# Fitting an antibody to an acidic, proline-rich loop

How does a protein grip a surface that is both oily and charged? Our site is a loop in which phenylalanines and prolines lie among acidic residues. Covering those rings is generally favorable, but taking water away from a neighboring carboxylate is costly unless the binder supplies a partner.

The target is the bacterial biotin carboxyl carrier protein of acetyl-CoA carboxylase: MSTRTDNLLPVEAVEQLCDLMEERGLAEVEISQGEMSIRIRRAIDATVSAPLLNQSPVDAPTSEHATGDPSEMATGDDVIASPMPGMFYRSAFPEDPPFVQVGETISVGDTICLIEAMKIFNEVQVEFSCQIVEVLVDNVTAVEFGQPLFQVKRI

We start from this antibody Fv: VH: EVQLLESGPELVRLGASVKVSCKASGYTFTDHFMYWVKQSHGKSLEWIGYIYPGNSHASYNQKFKGKATLTVDKSSSTAFMHLNSLTSEDSAVYYCARISYDSPSDWLTMYWGQGTSVTVSS VL: DIVMTQAAPSVPVTPGESVSISCRSSKSLLLSRGKIFLYWFLQRPGQSPQLLIYRNSNRVSGVPDRFSGSGSGTAFTLRISKVEAEDVGVYYCMQGLLMTATFGGGTKLDVK

Predicted structure:
Amino acid sequence: MSTRTDNLLPVEAVEQLCDLMEERGLAEVEISQGEMSIRIRRAIDATVSAPLLNQSPVDAPTSEHATGDPSEMATGDDVIASPMPGMFYRSAFPEDPPFVQVGETISVGDTICLIEAMKIFNEVQVEFSCQIVEVLVDNVTAVEFGQPLFQVKRI
Amino acid sequence: EVQLLESGPELVRLGASVKVSCKASGYTFTDHFMYWVKQSHGKSLEWIGYIYPGNSHASYNQKFKGKATLTVDKSSSTAFMHLNSLTSEDSAVYYCARISYDSPSDWLTMYWGQGTSVTVSS
Amino acid sequence: DIVMTQAAPSVPVTPGESVSISCRSSKSLLLSRGKIFLYWFLQRPGQSPQLLIYRNSNRVSGVPDRFSGSGSGTAFTLRISKVEAEDVGVYYCMQGLLMTATFGGGTKLDVK
């Protein structure tokens, strides 16, 4: 009954997509056929993965926790993270002044950076008023989903 | 002393390819975007795209995707634009350009190459 | 897809007079915190383009203060007070929003 192309969601196909994501450094892949779709999103791993013990990691995305001291002052409320994988830009036009500088106070709805994903430039806007403490990523640098971009101080 | 020196005029056949070079000097090549701009005779300027030489990341105007490919050679501080499958509509002057912004002083300056004429003949 | 329109293909002017060159965008160029991503260029005959004004109203270093940019949202003006013979050329507006760029069709300043 089952064939490679006729089987809607075989485990092997999912595993192949995961391998492709790893090979290409993709954070999310979606494949659609007819009304069926498979969307696989890489979990954001900020640090220490458990030493792998498994060669079939399809069971669940592993939730990881940071163990490094350099980011100990950052908490979930103290950072603004990337909403998607892509290329990080600090300005609306190449080499133009950045949207925000360290020390500036910004308001809900203000644009702080762009993320280029699949050749589309996406504005990242803040969801709370804050002051910029540090810019954690250099301009024109690839980022992953959930990667901290700015250290902030909530107001 | 920032200078952008483009390659000389090109006369090329329909359907061929051409590669325009832009040699940069007077600054750290890898730290600044390079723009490419097209100007057909008697027409406005059209942005083609830009490349960041530090990591070779390029972004294109949708109109030029598939037509233009931007690359760099860091060792020679040279940017390249490759145009494929040339048609008469590709006959134009092509400029390389660089923006320089100094955040502490809030100064912005722009530098242009002298332009490269590409003529596509039948 | 932002269309930039310069309705006047040329504007006649006598040296010493003031002139305004208009530009419109199909979409607001205003981003958060009051930033307007509109740029003005001059291309003199036989020369490469040169940037005059960035982000609506900021003069590039070395540009005379007789050039000024203004406007809001979707309507923009380059004003040249006391036009000089060296100001001859084609003036282009450009939008630089969200890492894209689109030029207007240009306005030739026809001096004398």

Residues are numbered sequentially along each chain. Those marked VH or VL belong to the antibody, and all others to the target. Every structure, and every verdict on whether binding rises, falls or holds, is computed rather than measured. Each variant is made from the running best and replaces it only by ranking higher.

## VH Ile99→Thr

We begin in CDR-H3, where VH Ile99 rests against Phe93 and Glu95. With threonine there, the design ranks about the same, so isoleucine stays. The new side chain hydrogen-bonds to Glu95, and VL Arg33 gains a salt bridge to Asp110. Polar gains may roughly offset the lost packing.

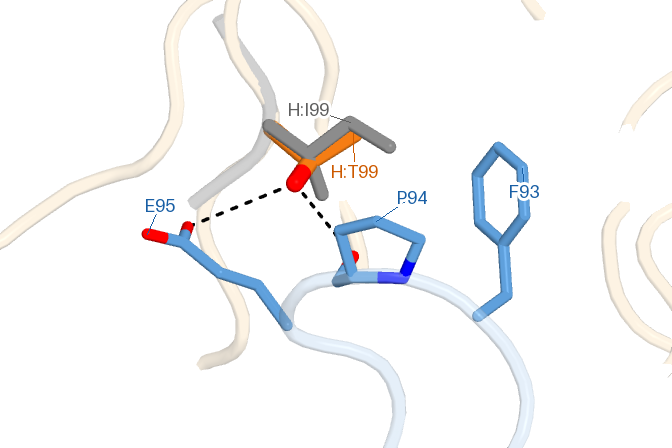
VH Ile99→Thr, with the old side chain gray, the new one orange, and target Phe93, Pro94 and Glu95 blue. In every panel, a dashed line is a polar contact in that particular model; some don't hold up in repeat predictions, and the text doesn't count them.

## VH Ala58→Ile

VH Ala58, in CDR-H2, has no lasting contact with the target. Enlarging it to isoleucine gives a variant that ranks worse. Isoleucine finds no partner either, so the contacts leave this result unexplained.

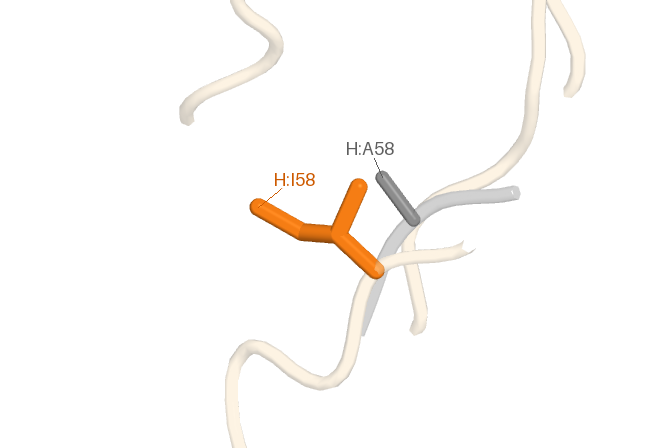
VH Ala58→Ile, with no target residue near enough to draw.

## VL Arg33→Tyr

In CDR-L1, VL Arg33 forms a salt bridge with Glu104, hydrogen-bonds to the Phe99 backbone and leans on Asp110. Tyrosine in its place ranks lower. The complex cannot be modelled reliably, but a neutral ring plausibly suits this acidic patch less than a flexible cation does.

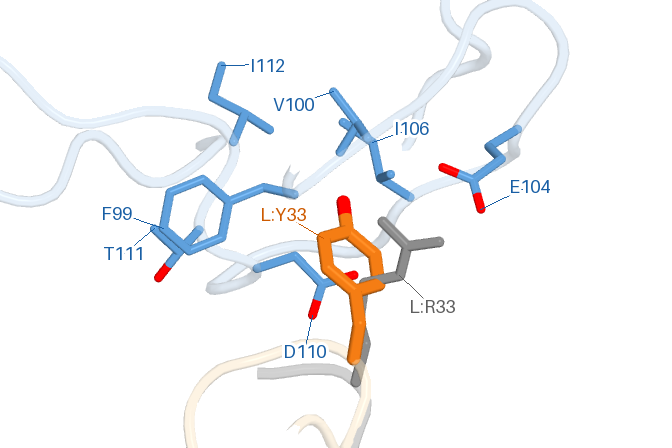
VL Arg33→Tyr, overlaid on the earlier pose near Phe99, Glu104 and Asp110.

## VL Tyr39→Trp

Further along CDR-L1, VL Tyr39 touches Phe93 and hydrogen-bonds to Asp96. Tryptophan leaves the ranking essentially unchanged and is not kept. It holds on to Phe93 but gives up Asp96, while VL Ala101 reaches Phe93 and VL Arg33 pairs with Asp110, perhaps an even trade.

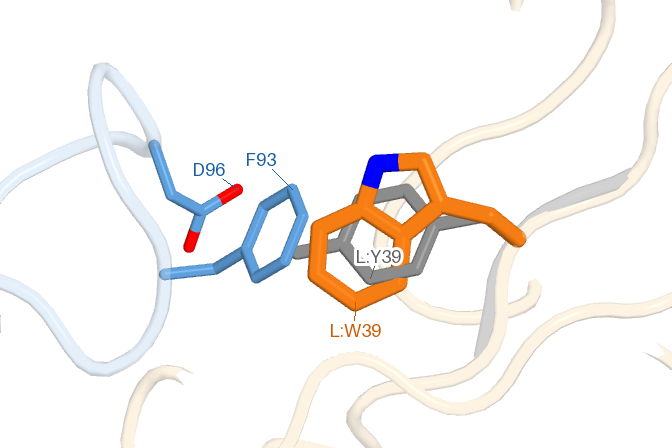
VL Tyr39→Trp beside Phe93 and Asp96.

## VH Ser59→Asp/VH Tyr101→Gly

VH Ser59 in CDR-H2 only grazes Glu116 and Phe121, while VH Tyr101 in CDR-H3 lies against Pro97. Substituting aspartate and glycine, respectively, makes the design rank worse.

The aspartate brings its negative charge near Glu116, and glycine merely brushes Glu95. VH Phe33 also lets go of Glu95, and VL Leu98 of Glu123. Repulsion and lost packing are both plausible causes, and we cannot separate them.

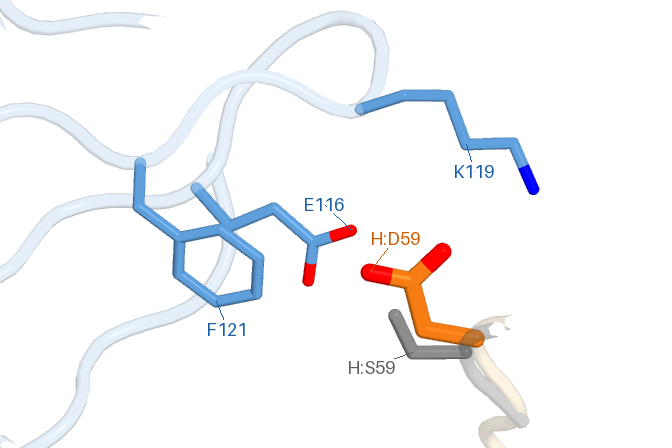
VH Ser59→Asp near Glu116, Lys119 and Phe121.

## VL Tyr39→Lys

Now we return to the tyrosine that contacts Phe93 and Asp96, and try lysine. This variant ranks better and becomes the running best.

Lysine gives up Phe93 and forms a salt bridge with Asp96. Elsewhere, VH Tyr101 meets Pro98, VH Leu108 meets Pro97, and VL Ser32 settles against Thr111. Since tryptophan made little difference, complementing the charge seems more useful here than supplying a ring.

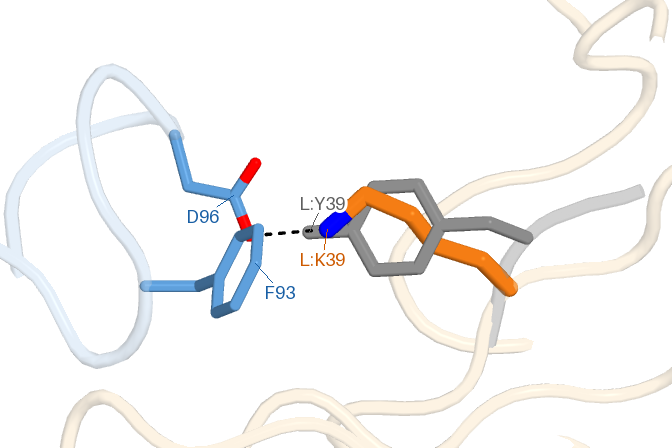
VL Tyr39→Lys beside Phe93 and Asp96.

## VH His57→Glu/VH Ile99→Asn

VH His57 in CDR-H2 touches Met87 and hydrogen-bonds to Tyr89 and Glu116. It becomes glutamate, while VH Ile99, against Phe93 and Glu95, becomes asparagine. The pair ranks far lower, and no trustworthy arrangement emerges. Repulsion from Glu116 is a reasonable suspect, but tolerance of threonine at VH position 99 does not clear asparagine.

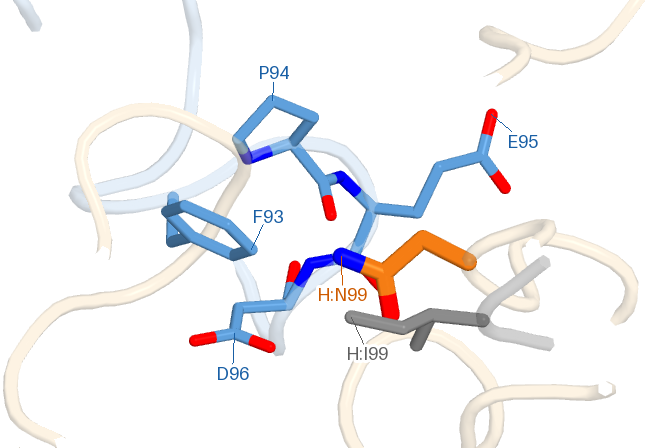
VH Ile99→Asn, overlaid on the earlier pose near Phe93, Glu95 and Asp96.

## VH Phe33→Tyr

VH Phe33 in CDR-H1 nestles among Tyr89, Pro94, Glu95 and Val140, with its backbone bonded to Glu95. Tyrosine adds a hydroxyl. The result ranks far worse.

The ring loses Tyr89 but retains its other partners. VH Asn55 loses its bond to the Val140 backbone, VH His57 leaves Met87, and VL Ser32 leaves Asp110, although VL Lys35 gains a bond to the Phe99 backbone. Accommodating the hydroxyl may shift the wider interface.

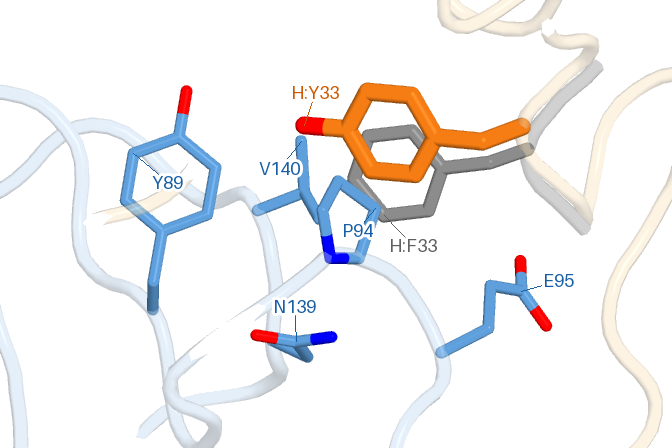
VH Phe33→Tyr among Tyr89, Pro94, Glu95 and Val140.

## VH Ser59→Ala/VL Leu98→Val

Here alanine replaces VH Ser59, at the fringe of Glu116 and Phe121. Valine replaces VL Leu98 in CDR-L3, which contacts Leu114 and Glu123 and bonds backbone to backbone with Ala92. This combination ranks far lower. Its placement is too uncertain to give contacts; valine may lack leucine's reach, but neither substitution is tested alone.

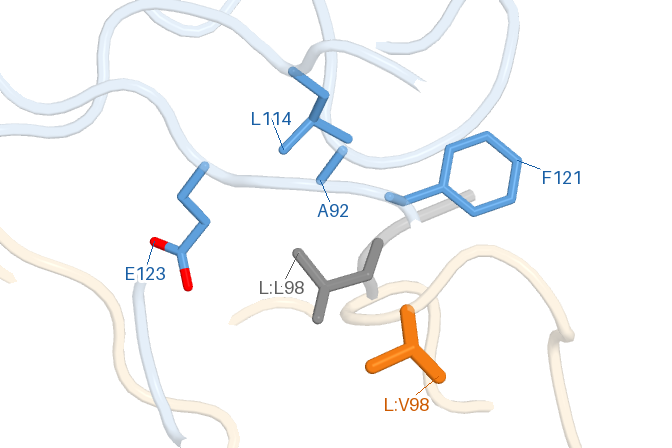
VL Leu98→Val, overlaid on the earlier pose near Ala92, Leu114 and Glu123.

## VL Ser32→Thr/VL Arg33→Asn

VL Ser32 touches Asp110 and Thr111 and bonds to the latter's backbone. Its neighbor VL Arg33 engages Phe99, Glu104, Ile106 and Asp110. With threonine and asparagine in their places, the design ranks worse.

Threonine hydrogen-bonds to Thr111, and VL Lys35 picks up the Phe99 backbone, but asparagine retains only Asp110. Losing the Glu104 salt bridge probably contributes, consistent with the earlier tyrosine at VL position 33.

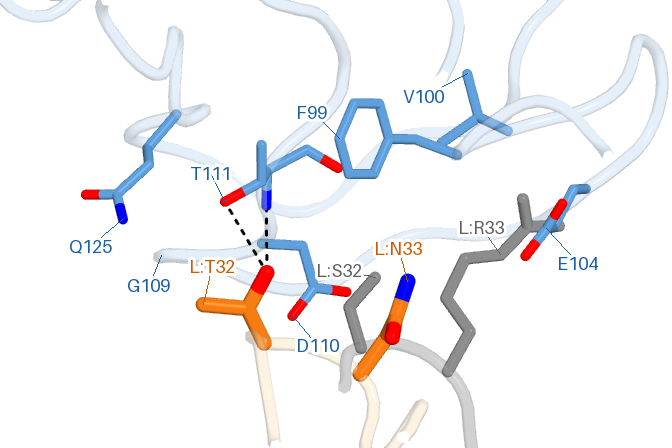
VL Ser32→Thr/VL Arg33→Asn near Phe99, Glu104, Asp110 and Thr111.

## VL Leu31→His/VL Lys35→Arg

Staying in CDR-L1, VL Leu31 lies against Phe99, Thr111 and Glu123, whereas VL Lys35 has no consistent partner. Histidine and arginine together rank higher, and both are carried forward.

Histidine keeps Thr111 and hydrogen-bonds to Glu123, while arginine bonds to the Phe99 backbone. VL Leu97 gains Ala92 and VL Leu98 gains Phe121, though VL Ser32 loses its packing against Thr111. The new hydrogen bonds may explain the gain, but the credit belongs to the pair.

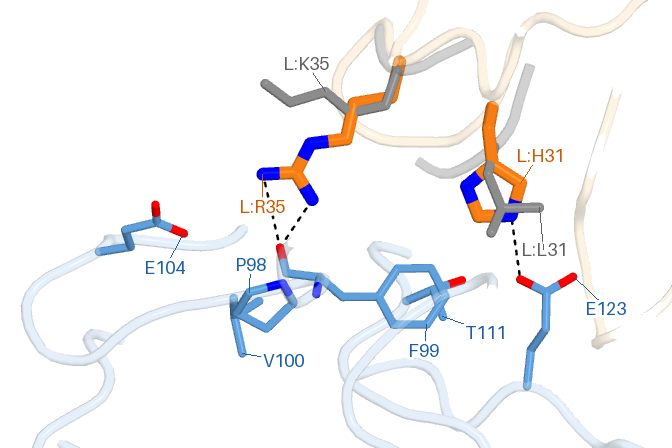
VL Leu31→His/VL Lys35→Arg near Phe99, Thr111 and Glu123.

## VH Trp107→Ser/VL Lys39→Tyr

VH Trp107 in CDR-H3, which makes no persistent target contact, becomes serine. VL Lys39, paired with Asp96, reverts to tyrosine. The variant ranks far worse.

Tyrosine touches and hydrogen-bonds to Asp96, but the salt bridge is gone. So are the newly acquired CDR-L3 contacts, although VL Arg35 gains a bond to the Pro98 backbone. The reversion likely costs something, and the tryptophan might also support its own loop.

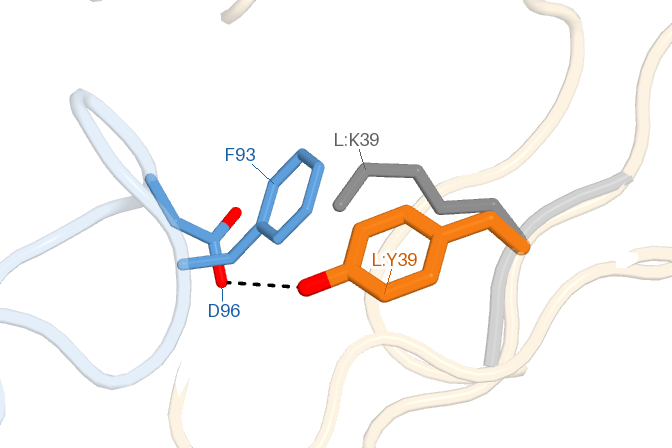
VL Lys39→Tyr beside Phe93 and Asp96.

## VL Met99→Val

VL Met99 in CDR-L3 reaches among Tyr89, Phe93, Pro94, Leu114 and Phe121, and shares a backbone hydrogen bond with Ala92. Valine ranks far lower. Without a dependable model of the complex, we can only infer that a short, branched side chain fits this hydrophobic cluster poorly.

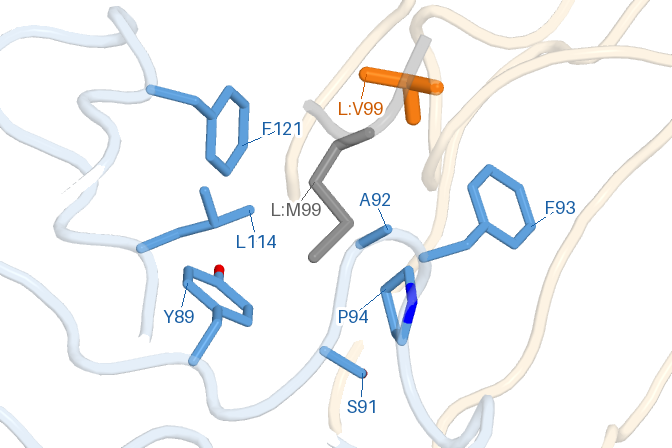
VL Met99→Val, overlaid on the earlier pose among Tyr89, Phe93, Leu114 and Phe121.

## VH Tyr35→Gln

In CDR-H1, VH Tyr35 presses against Phe93 and Pro94 and hydrogen-bonds to the Pro94 backbone. With glutamine, the design ranks far better and becomes the running best.

Glutamine touches both residues without that bond. VL Met94 regains contact with Phe93, and VH Tyr101 loses contact with Asp96. A slimmer side chain may ease crowding around Phe93, though the contacts hardly explain so large a gain.

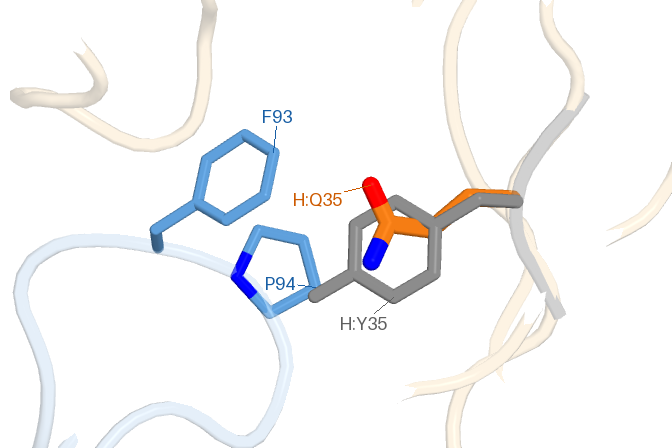
VH Tyr35→Gln beside Phe93 and Pro94.

## VL Met99→Ile

Back among Tyr89, Phe93, Pro94, Leu114 and Phe121, isoleucine replaces VL Met99. It ranks worse. Those contacts and the Ala92 backbone bond all survive, yet VH Gln35 loses Pro94. Like valine, isoleucine branches close to the backbone, which suggests that shape matters here as well as hydrophobicity.

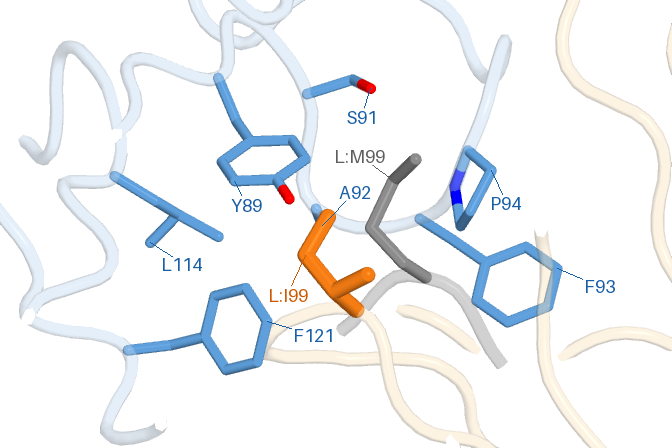
VL Met99→Ile among Tyr89, Phe93, Pro94, Leu114 and Phe121.

## VH Tyr35→Gln/VL Leu31→His/VL Lys35→Arg/VL Tyr39→Lys

These substitutions make up the overall best design, which ranks far higher than the start and has a confidently predicted interface.

Its sequence is: VH: EVQLLESGPELVRLGASVKVSCKASGYTFTDHFMQWVKQSHGKSLEWIGYIYPGNSHASYNQKFKGKATLTVDKSSSTAFMHLNSLTSEDSAVYYCARISYDSPSDWLTMYWGQGTSVTVSS VL: DIVMTQAAPSVPVTPGESVSISCRSSKSLLHSRGRIFLKWFLQRPGQSPQLLIYRNSNRVSGVPDRFSGSGSGTAFTLRISKVEAEDVGVYYCMQGLLMTATFGGGTKLDVK

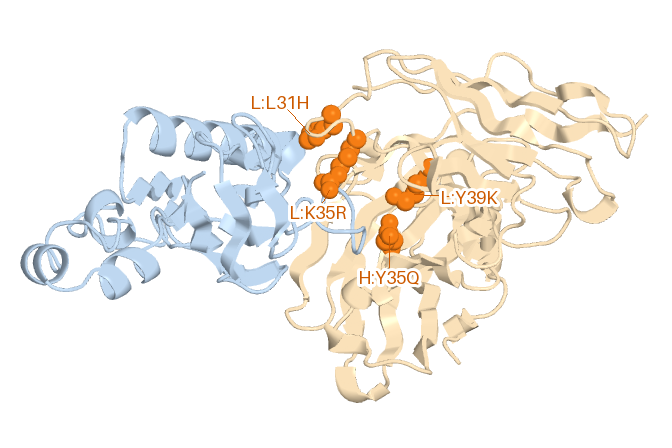
The final complex, with the target pale blue, the binder pale orange and the substituted side chains as orange spheres.

So what does this target want? At the nonpolar center, around Tyr89, Phe93 and Pro94, the predictions favor a close fit: phenylalanine at VH 33, unbranched methionine at VL 99, and glutamine over tyrosine at VH 35. Alongside them, the backbones of VL Leu98 and VL Met99 pair with Ala92.

Around that center, they favor cations and hydrogen-bond donors: VL Lys39 for Asp96, VL Arg33 for Glu104, and VH His57 for Glu116. VL His31 and VL Arg35, supported only as a pair, serve Glu123 and the Phe99 backbone.

The predictions argue against a hydroxyl on VH Phe33, valine or isoleucine at VL 99, isoleucine at VH 58, and removing VL Arg33. Acids near Glu116 also look unfavorable, though they appear only in paired substitutions. The best predicted binding comes from matching shape at the center and answering the charges around it.